# Editing a minibinder against a methyltransferase domain

A tryptophan on one of the target's strands marks this binding site, which extends across neighbouring strands and loops to a helix bearing arginine and lysine. The target is a methyltransferase type 11 domain-containing protein from Candidatus Methanosuratincola, and the binder has 65 residues.

Target sequence: MKTRIAEDYNATAGIYDMRYREEQQLKIGFLLNRVRLRDGDTVIDAGCGTGLLLESVSERAKAWLVGIDSSIGMLREAKRKGIEADLVLGDVENMPFKDGVADAAFSVSVIQLAENPERAISEIRRITKAGGAIGISYLKRAGIEPPLAAGIRAAVHASETLKDIFITGFRED

Starting binder: MSEETKKAIKELEKIAEENEELRKLIVKKGGALLAGLSKPSDEKKEELFEGYLEVYKEVKKAEEK

Computed backbone of the complex, before any changes:
């Protein structure tokens, strides 16, 4: 009895883990297909989790990869995976990065978790070079106003199949 | 990178890994580098990061209490 129940949970958990990872990869692909990355770029992922976006960036360009997340557990997993990145414990609303250091900055389904989503967007803009690429997504149901007035020149995209609103563009000035 | 900054980075990493209360303070005050697995040199990394010495000083003050 115990063995049969354990097998059922293990099989179900495996299916859920695969579906979650696949969904996140689709969101990441949506952003990365709309942003140009070059070898030598500095790329910062704000709210990097276990590093899925950073892994995808590494497949597209030879970049300096930097991830920041407030969850020590997420960063420990990213470290265990051996992602060739600098991993920072921190808050996307107050990042320990200088102004204008990133050639590209990303945030995937993270800003709706911030105490102040506008503060997180302002920090993403602050750390991005003038003319640097920005890719942000957040859940549609979070009701966040697209950040078009925050000094980011961007297109807003709504996918029919993905749960997020996607913002792609660049930092103005 | 100054030796003081290198020490602060290493000590913040250890504190963040081991102490949940001070970890929360680290996050609030700016953050800590937990893994430097990228290729850039320490000097190159210094061009990107700021505020670690200030975070370290805040954390050490709190640790003494």
């Amino acid at each position: 009895m115990k063995t049969r129940i354990a097998e059922d949970y293990n099989a179900t958990a495996g299916i859920y883990d695969m579906r979650y990872r696949e969904e996140q990869q689709l969101k990441i692909g949506f952003l990365l297909n709309r942003v140009r990355l070059r070898d030598g770029d500095t790329v910062i992922d704000a709210g990097c989790g276990t590093g899925l976006l950073l892994e995808s960036v590494s497949e597209r360009a030879k970049a300096w990869l930097v991830g920041i997340d407030s969850s020590i557990g997420m960063l420990r997993e990213a470290k265990r995976k051996g992602i060739e990145a600098d991993l920072v414990l921190g808050d996307v609303e107050n990042m320990p990065f200088k102004d204008g250091v990133a050639d590209a900055a990303f945030s995937v389904s993270v800003i709706q978790l911030a105490e102040n989503p506008e503060r997180a967007i302002s920090e993403i803009r602050r750390i991005t070079k003038a003319g640097g690429a920005i890719g942000i997504s957040y859940l549609k149901r979070a009701g966040i106003e697209p950040p078009l007035a925050a000094g980011i020149r961007a297109a807003v995209h709504a996918s029919e199949t993905l749960k997020d609103i996607f913002i792609t563009g660049f930092r103005e000035d | 990178m100054s030796e003081e900054t290198k020490k602060a980075i290493k000590e913040l990493e250890k504190i963040a890994e081991e102490n949940e209360e001070l970890r929360k303070l680290i996050v609030k005050k700016g953050g800590a580098l937990l893994a430097g697995l990228s290729k850039p040199s320490d000097e190159k990394k210094e061009e990107l990061f700021e505020g670690y010495l200030e975070v370290y000083k805040e954390v050490k003050k709190a640790e003494e209490k």

All structures and binding changes described here are computed, and none is confirmed by measurement.

In the starting model, a short binder strand (residues 32–35) pairs with the target strand carrying L87 and L89. The binder's first two helices meet the target helix around I72–K79, while binder residues 38–52 cover the target's tryptophan, W64, and its P96–V101 loop. Each mutant is built on and compared with the parent, the best design so far.

## 1. A16->E/L33->F

Binder A16, in the first helix, grazes target I72 and L89, while L33, in the strand, rests on target D86. This variant is predicted to behave as a severely compromised binder.

F33 makes a backbone hydrogen bond with target L89, and E16 only brushes that residue. Binder E17 loses target R76, and binder L37 moves onto the target helix. The strand appears to have slipped, although either edit could be responsible.

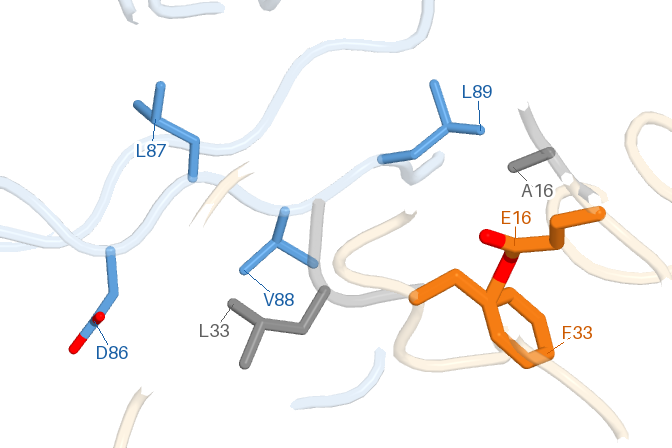
L33->F and A16->E near target D86, L87, V88 and L89, with old side chains gray, new ones orange and target residues blue. Dashes in these pictures mark polar contacts in a single prediction; only those that persist from model to model count as bonds in the text.

## 2. L37->F

Binder L37, in the loop after the strand, lies against target G82 and E84 and forms a backbone hydrogen bond with A85. If it becomes phenylalanine, the binder is expected to bind less well.

F37 keeps E84 and the backbone bond but leaves G82, and binder S38 loses its packing on target A85. A rigid ring probably fits this polar target loop poorly.

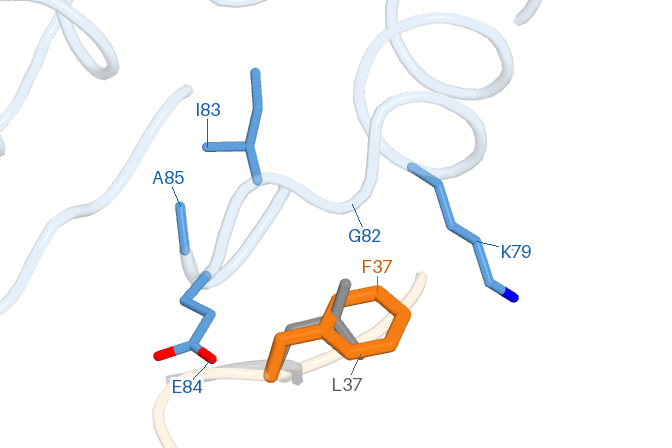
L37->F beside target G82, E84 and A85.

## 3. R23->F

Binder R23, in the second helix, lies across target I72 and L89, close to the like charge of target R76. After the edit, the binder likely binds far more loosely.

The model cannot place F23 with confidence, so no contacts explain the loss. Possibly the flexible arginine covers the nonpolar patch while keeping its tip in water, which a ring cannot do.

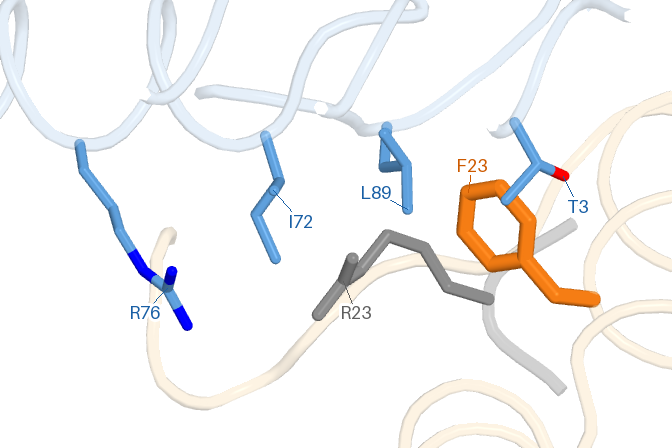
R23->F with target I72, R76 and L89.

## 4. A35->V/Y52->R

Binder A35, at the strand's end, sits against target K79 and L87, and Y52, in the fourth helix, rests on target P96. The double edit is predicted to hurt binding greatly.

V35 keeps a backbone bond to target L87 but now touches I72 and L75, while R52 hydrogen-bonds to the backbone of target M95. The backbone bond with target L89 passes from binder A32 to L33. Valine's branch may displace the strand, but the two edits are not separated.

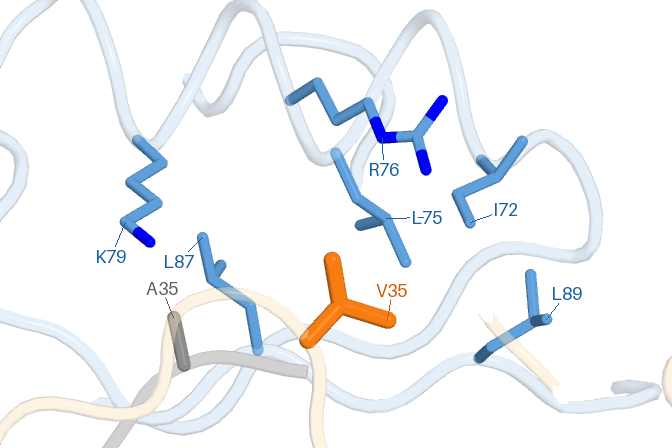
A35->V among target I72, L75, K79 and L87.

## 5. Y52->N

Here only binder Y52, the ring on target P96, is edited. In the prediction, the exchange seems not to matter for binding.

N52 holds no lasting contact with the target. Elsewhere, binder I26 gains target L89 as R23 loses it, and binder F49 reaches target V66. The tyrosine may contribute little overall, or these adjustments may offset its loss. The parent is kept.

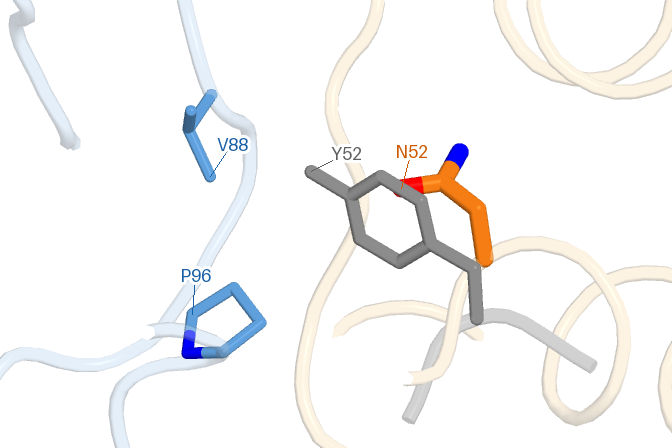
Y52->N near target V88 and P96.

## 6. L48->Y

Binder L48, in the third helix, nestles among target W64, F97 and V101 and makes a backbone bond with K98. Tyrosine, placed here, yields a looser binder in the model.

Y48 reaches target V66 and hydrogen-bonds to D86 but leaves W64. Binder S38 also loses its hydrogen bond to W64, and binder Y52 comes off target P96. The ring is probably too long for this hydrophobic patch, and the added polar bond does not compensate.

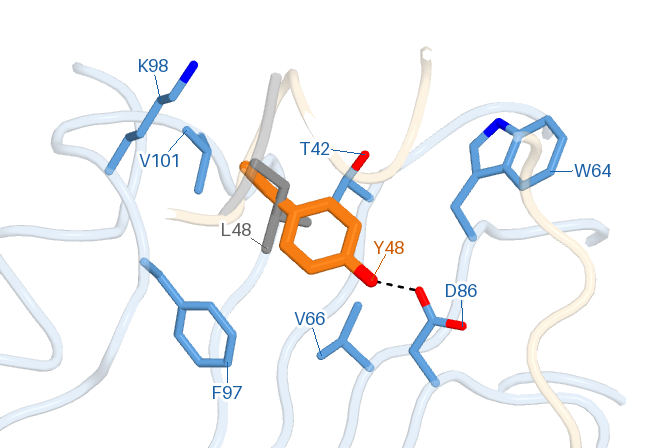
L48->Y among target W64, V66, D86, F97 and V101.

## 7. V27->Q

Binder V27, in the second helix, covers target L89, G90 and D91. The glutamine mutant behaves as a weaker binder in the calculation.

Q27 touches target S70 and G90, giving up L89 and D91, and binder L34 loses target I72. A compact nonpolar side chain likely covers L89 better than a long polar one.

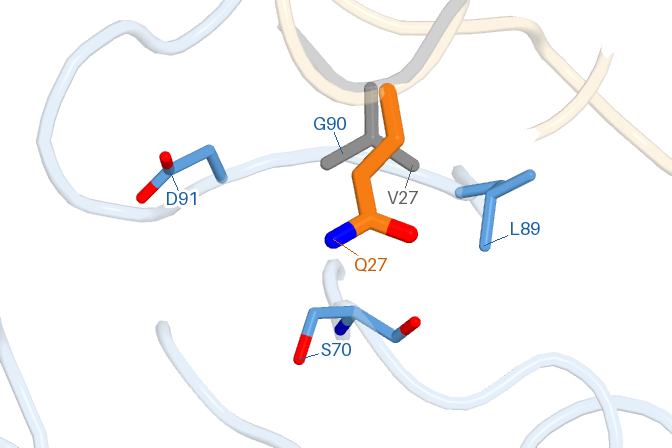
V27->Q with target S70, L89, G90 and D91.

## 8. K44->Y

Binder K44, in the third helix, leans on target W64. If tyrosine takes its place, binding is predicted to be worse.

Y44 still touches W64, but binder L37 loses target E84 and its backbone bond to A85, and binder S38 loses its hydrogen bond to W64. The large ring may push the neighbouring binder loop out of position.

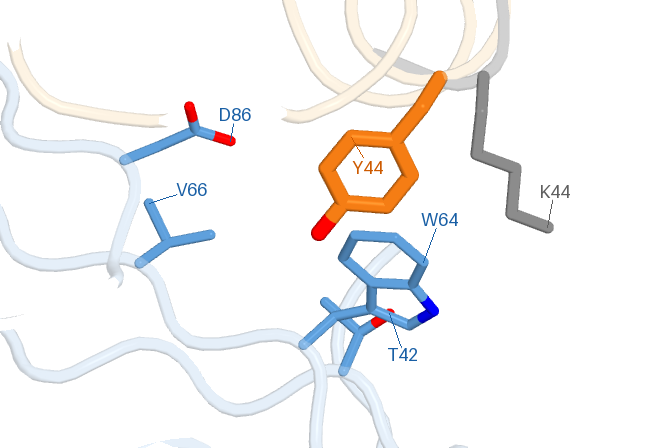
K44->Y beside target W64 and D86.

## 9. L33->K

Binder L33 lies in the strand, against the acidic target D86. With lysine there, the binder is expected to bind much more loosely.

K33 keeps that contact and adds a salt bridge to D86, and the only loss is binder S38's packing on target A85. These contacts do not explain so large a drop. Leucine's nonpolar bulk may support the binder's strand in a way that a charge pair cannot.

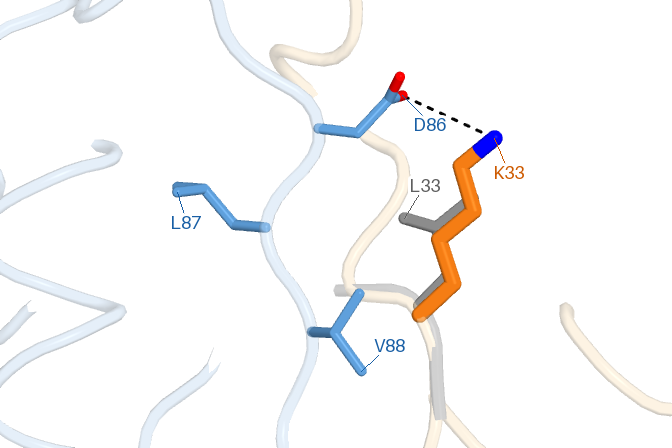
L33->K over target D86, L87 and V88.

## 10. E13->Y/L34->I

Binder E13, in the first helix, forms a salt bridge with target K79. Binder L34 reaches from the strand to target I72, L75 and L89. Together the edits hurt predicted binding.

Y13 offers K79 only a hydrogen bond. I34 retains target L89 and the backbone bond to L87 but loses I72 and L75. The missing charge pair, the reduced hydrophobic contact or both could account for the result.

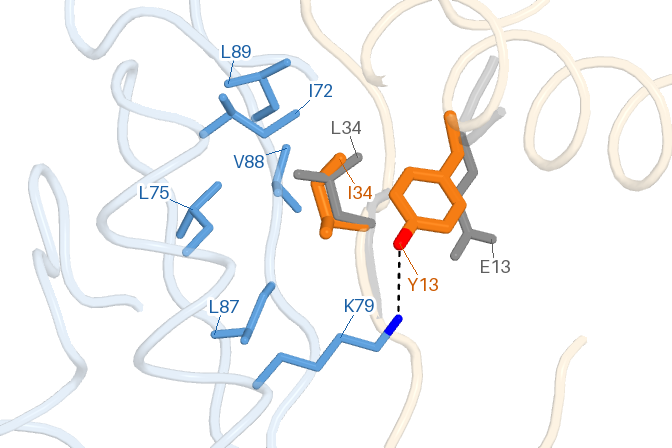
L34->I and E13->Y with target I72, L75, K79 and L89.

## 11. L37->S/K45->R

Binder L37 touches the target loop at G82, E84 and A85. Binder K45, in the third helix, lies on target W64 and forms a salt bridge with D86. By the model's account, this pair of edits seems to help binding.

S37 hydrogen-bonds to target E84 and makes backbone bonds with A85 and D86, while R45 keeps the lysine's partners. Binder S38 trades its side-chain bonds with target W64 and D86 for bonds to E84. A small hydroxyl plausibly suits this acidic loop, though arginine may share the credit. The mutant becomes the parent.

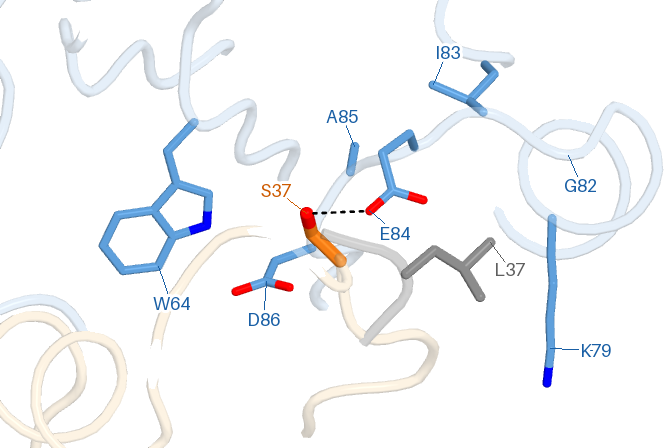
L37->S beside target E84, A85 and D86.

## 12. Y52->F

Binder Y52, the fourth-helix residue facing target P96, loses its hydroxyl. Applied to the new parent, this edit yields a tighter predicted binder.

F52 stays on P96, and binder E50 gains packing against target F97. Since asparagine is no better than tyrosine, the benefit probably comes from a wholly nonpolar ring against the proline. F52 is carried forward.

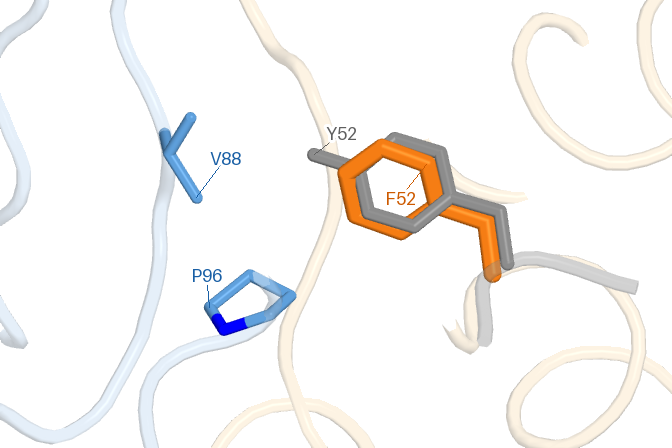
Y52->F next to target V88 and P96.

## 13. P40->V

Binder P40, in the loop before the third helix, touches target W64. The valine variant is modelled as an improved binder.

V40 also touches W64, and binder S37 loses some packing on target E84, so the contacts show no clear cause. Valine may free the loop backbone while keeping a nonpolar surface on the tryptophan. This mutant is the next parent.

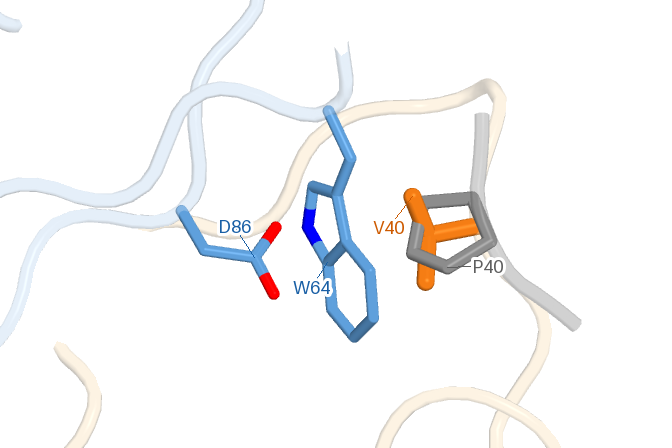
P40->V near target W64 and D86.

## 14. G31->L

Binder G31, just before the strand, makes only faint contact with target L89 and G90. If leucine is introduced, the binder is predicted to bind far worse.

L31 reaches target P96, but binder V27 loses target G90, binder F49 loses target D86, and binder E50 loses its packing on target F97. The turn may need glycine's small size or its unusual backbone angles.

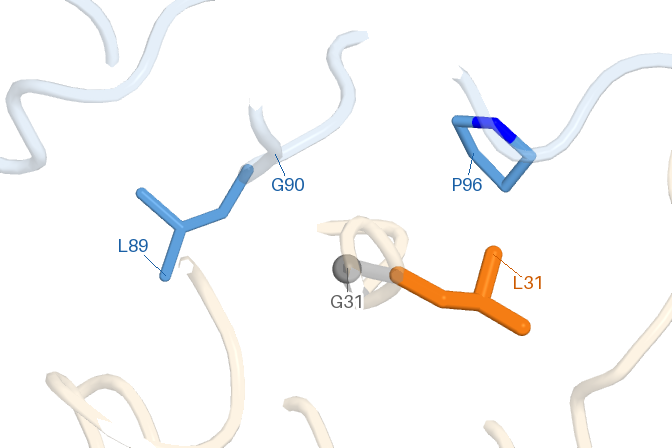
G31->L with target L89, G90 and P96.

## 15. L48->V

Binder L48 occupies the patch formed by target W64, F97 and V101. After shortening to valine, the binder likely binds as before.

V48 keeps W64, V101 and the backbone bond to target K98 but no longer reaches F97, while binder F49 gains target V66. The patch apparently accepts a smaller aliphatic group more readily than tyrosine. The parent retains leucine.

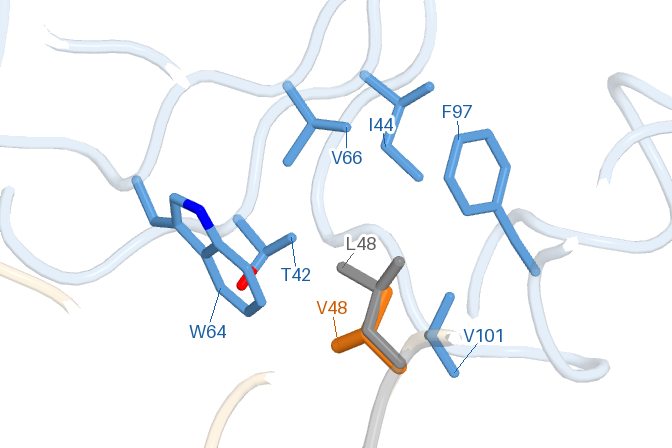
L48->V among target W64, V66, F97 and V101.

## 16. L33->T/A35->V

Both edits fall in the binder strand, where L33 meets target D86 and A35 meets target K79 and L87. The combination is computed to hurt binding severely.

T33 and V35 only skim the target, and the backbone bond from position 35 to target L87 disappears. Binder L34 also loses target I72. Although both new residues generally favor strands, their shape or polarity seems to unseat this one, and neither can be singled out.

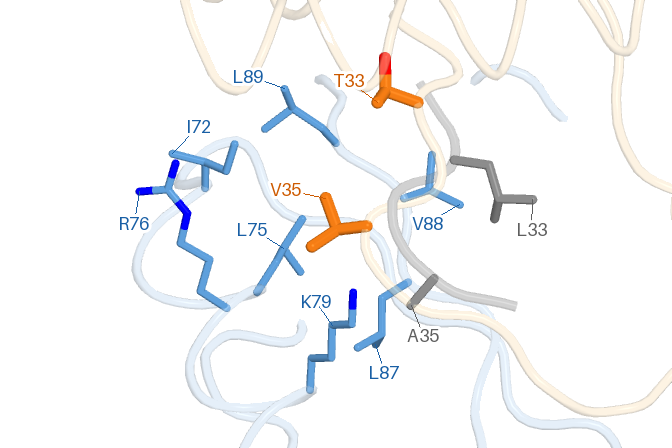
A35->V and L33->T with target K79, L87, V88 and L89.

## 17. A35->L/F52->Y

Binder A35 fits against target K79 and L87, and binder F52 against target P96. These edits seem to cost a great deal of predicted binding.

L35 keeps alanine's contacts, but binder S37 loses its hydrogen bond to target E84, and Y52 has no stable partner. Restoring tyrosine undoes an earlier gain, and leucine may also crowd the strand's end. Every mutant enlarging position 35 scores poorly in the predictions, though each carries a second edit.

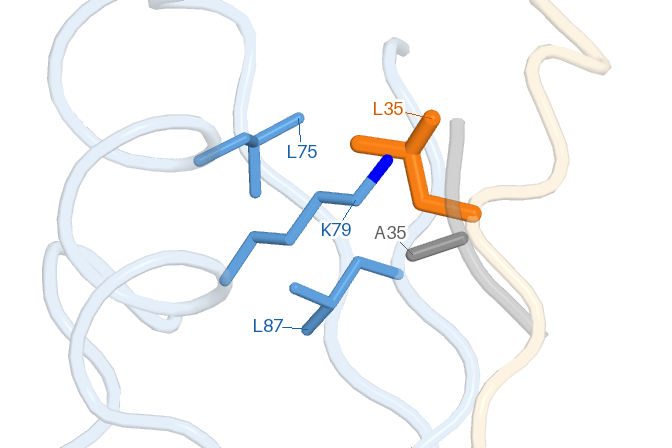
A35->L beside target L75, K79 and L87.

## 18. K44->H

Binder K44, which lies along target W64, is replaced by histidine. The edit yields a binder predicted to be equivalent to the parent.

H44 remains on W64, with no contact changes elsewhere. A full positive charge thus appears unnecessary, and this smaller ring may avoid the disturbance seen with tyrosine. The parent keeps lysine.

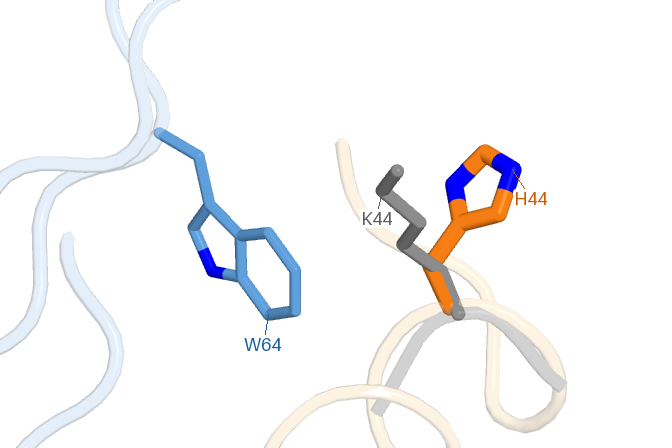
K44->H against target W64.

## 19. L33->I

Binder L33, the strand residue on target D86, is exchanged for its isomer. The variant behaves much like the parent in the prediction.

I33 only brushes target L87 and V88, and both it and binder F49 leave D86. Taken with the lysine result, this suggests that aliphatic character matters more here than contact with the aspartate. The edit is not retained.

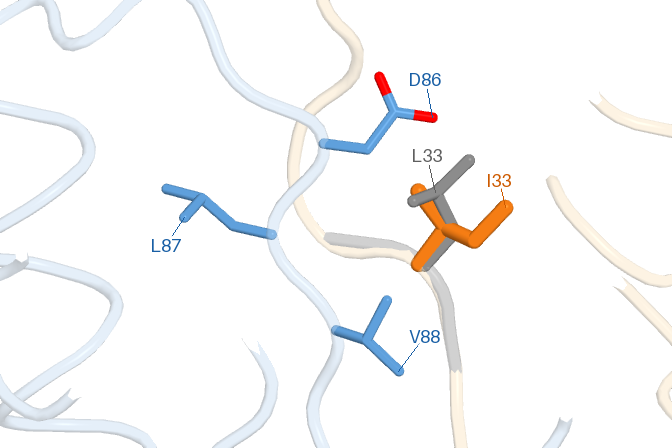
L33->I over target D86, L87 and V88.

## The resulting design and what the target favors

The best design is mutant 13, which carries L37->S/P40->V/K45->R/Y52->F. It is predicted to bind far better than the starting binder, with a confidently modelled interface.

Final binder: MSEETKKAIKELEKIAEENEELRKLIVKKGGALLAGSSKVSDEKREELFEGFLEVYKEVKKAEEK

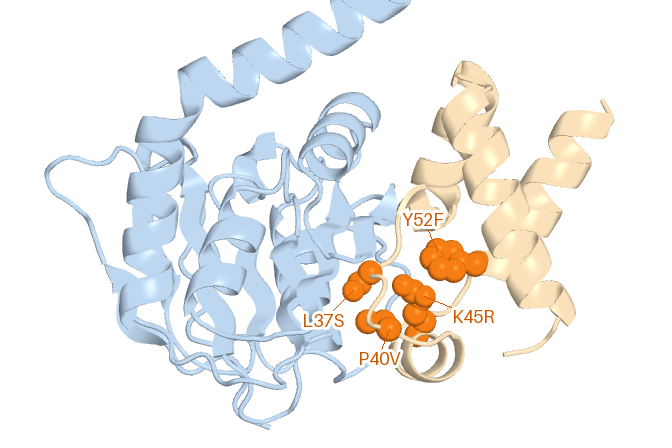
The final complex, with the target pale blue, the binder pale orange and side chains that differ from the start as orange spheres.

The predictions favor a binder strand paired closely with target L87 and L89, entered through glycine at 31 and carrying leucine or isoleucine at 33. Leucine at 34 and alanine at 35 are best retained, though their replacements appear only in double mutants. From the binder helices, R23 and V27 cover the nonpolar surface around target L89, while E13 and E17 pair with target K79 and R76.

Around target E84–D86, the models favor serine at binder position 37 together with arginine at 45. Target W64 is best met by valine at 40, lysine or histidine at 44 and leucine or valine at 48, and target P96 by phenylalanine at 52.

The predictions disfavor large rings at binder positions 23, 37, 44 and 48, glutamine at 27, leucine at 31 and lysine at 33. A new salt bridge or hydrogen bond is not enough to improve predicted binding, and the favored designs preserve the strand pairing and the nonpolar packing around it.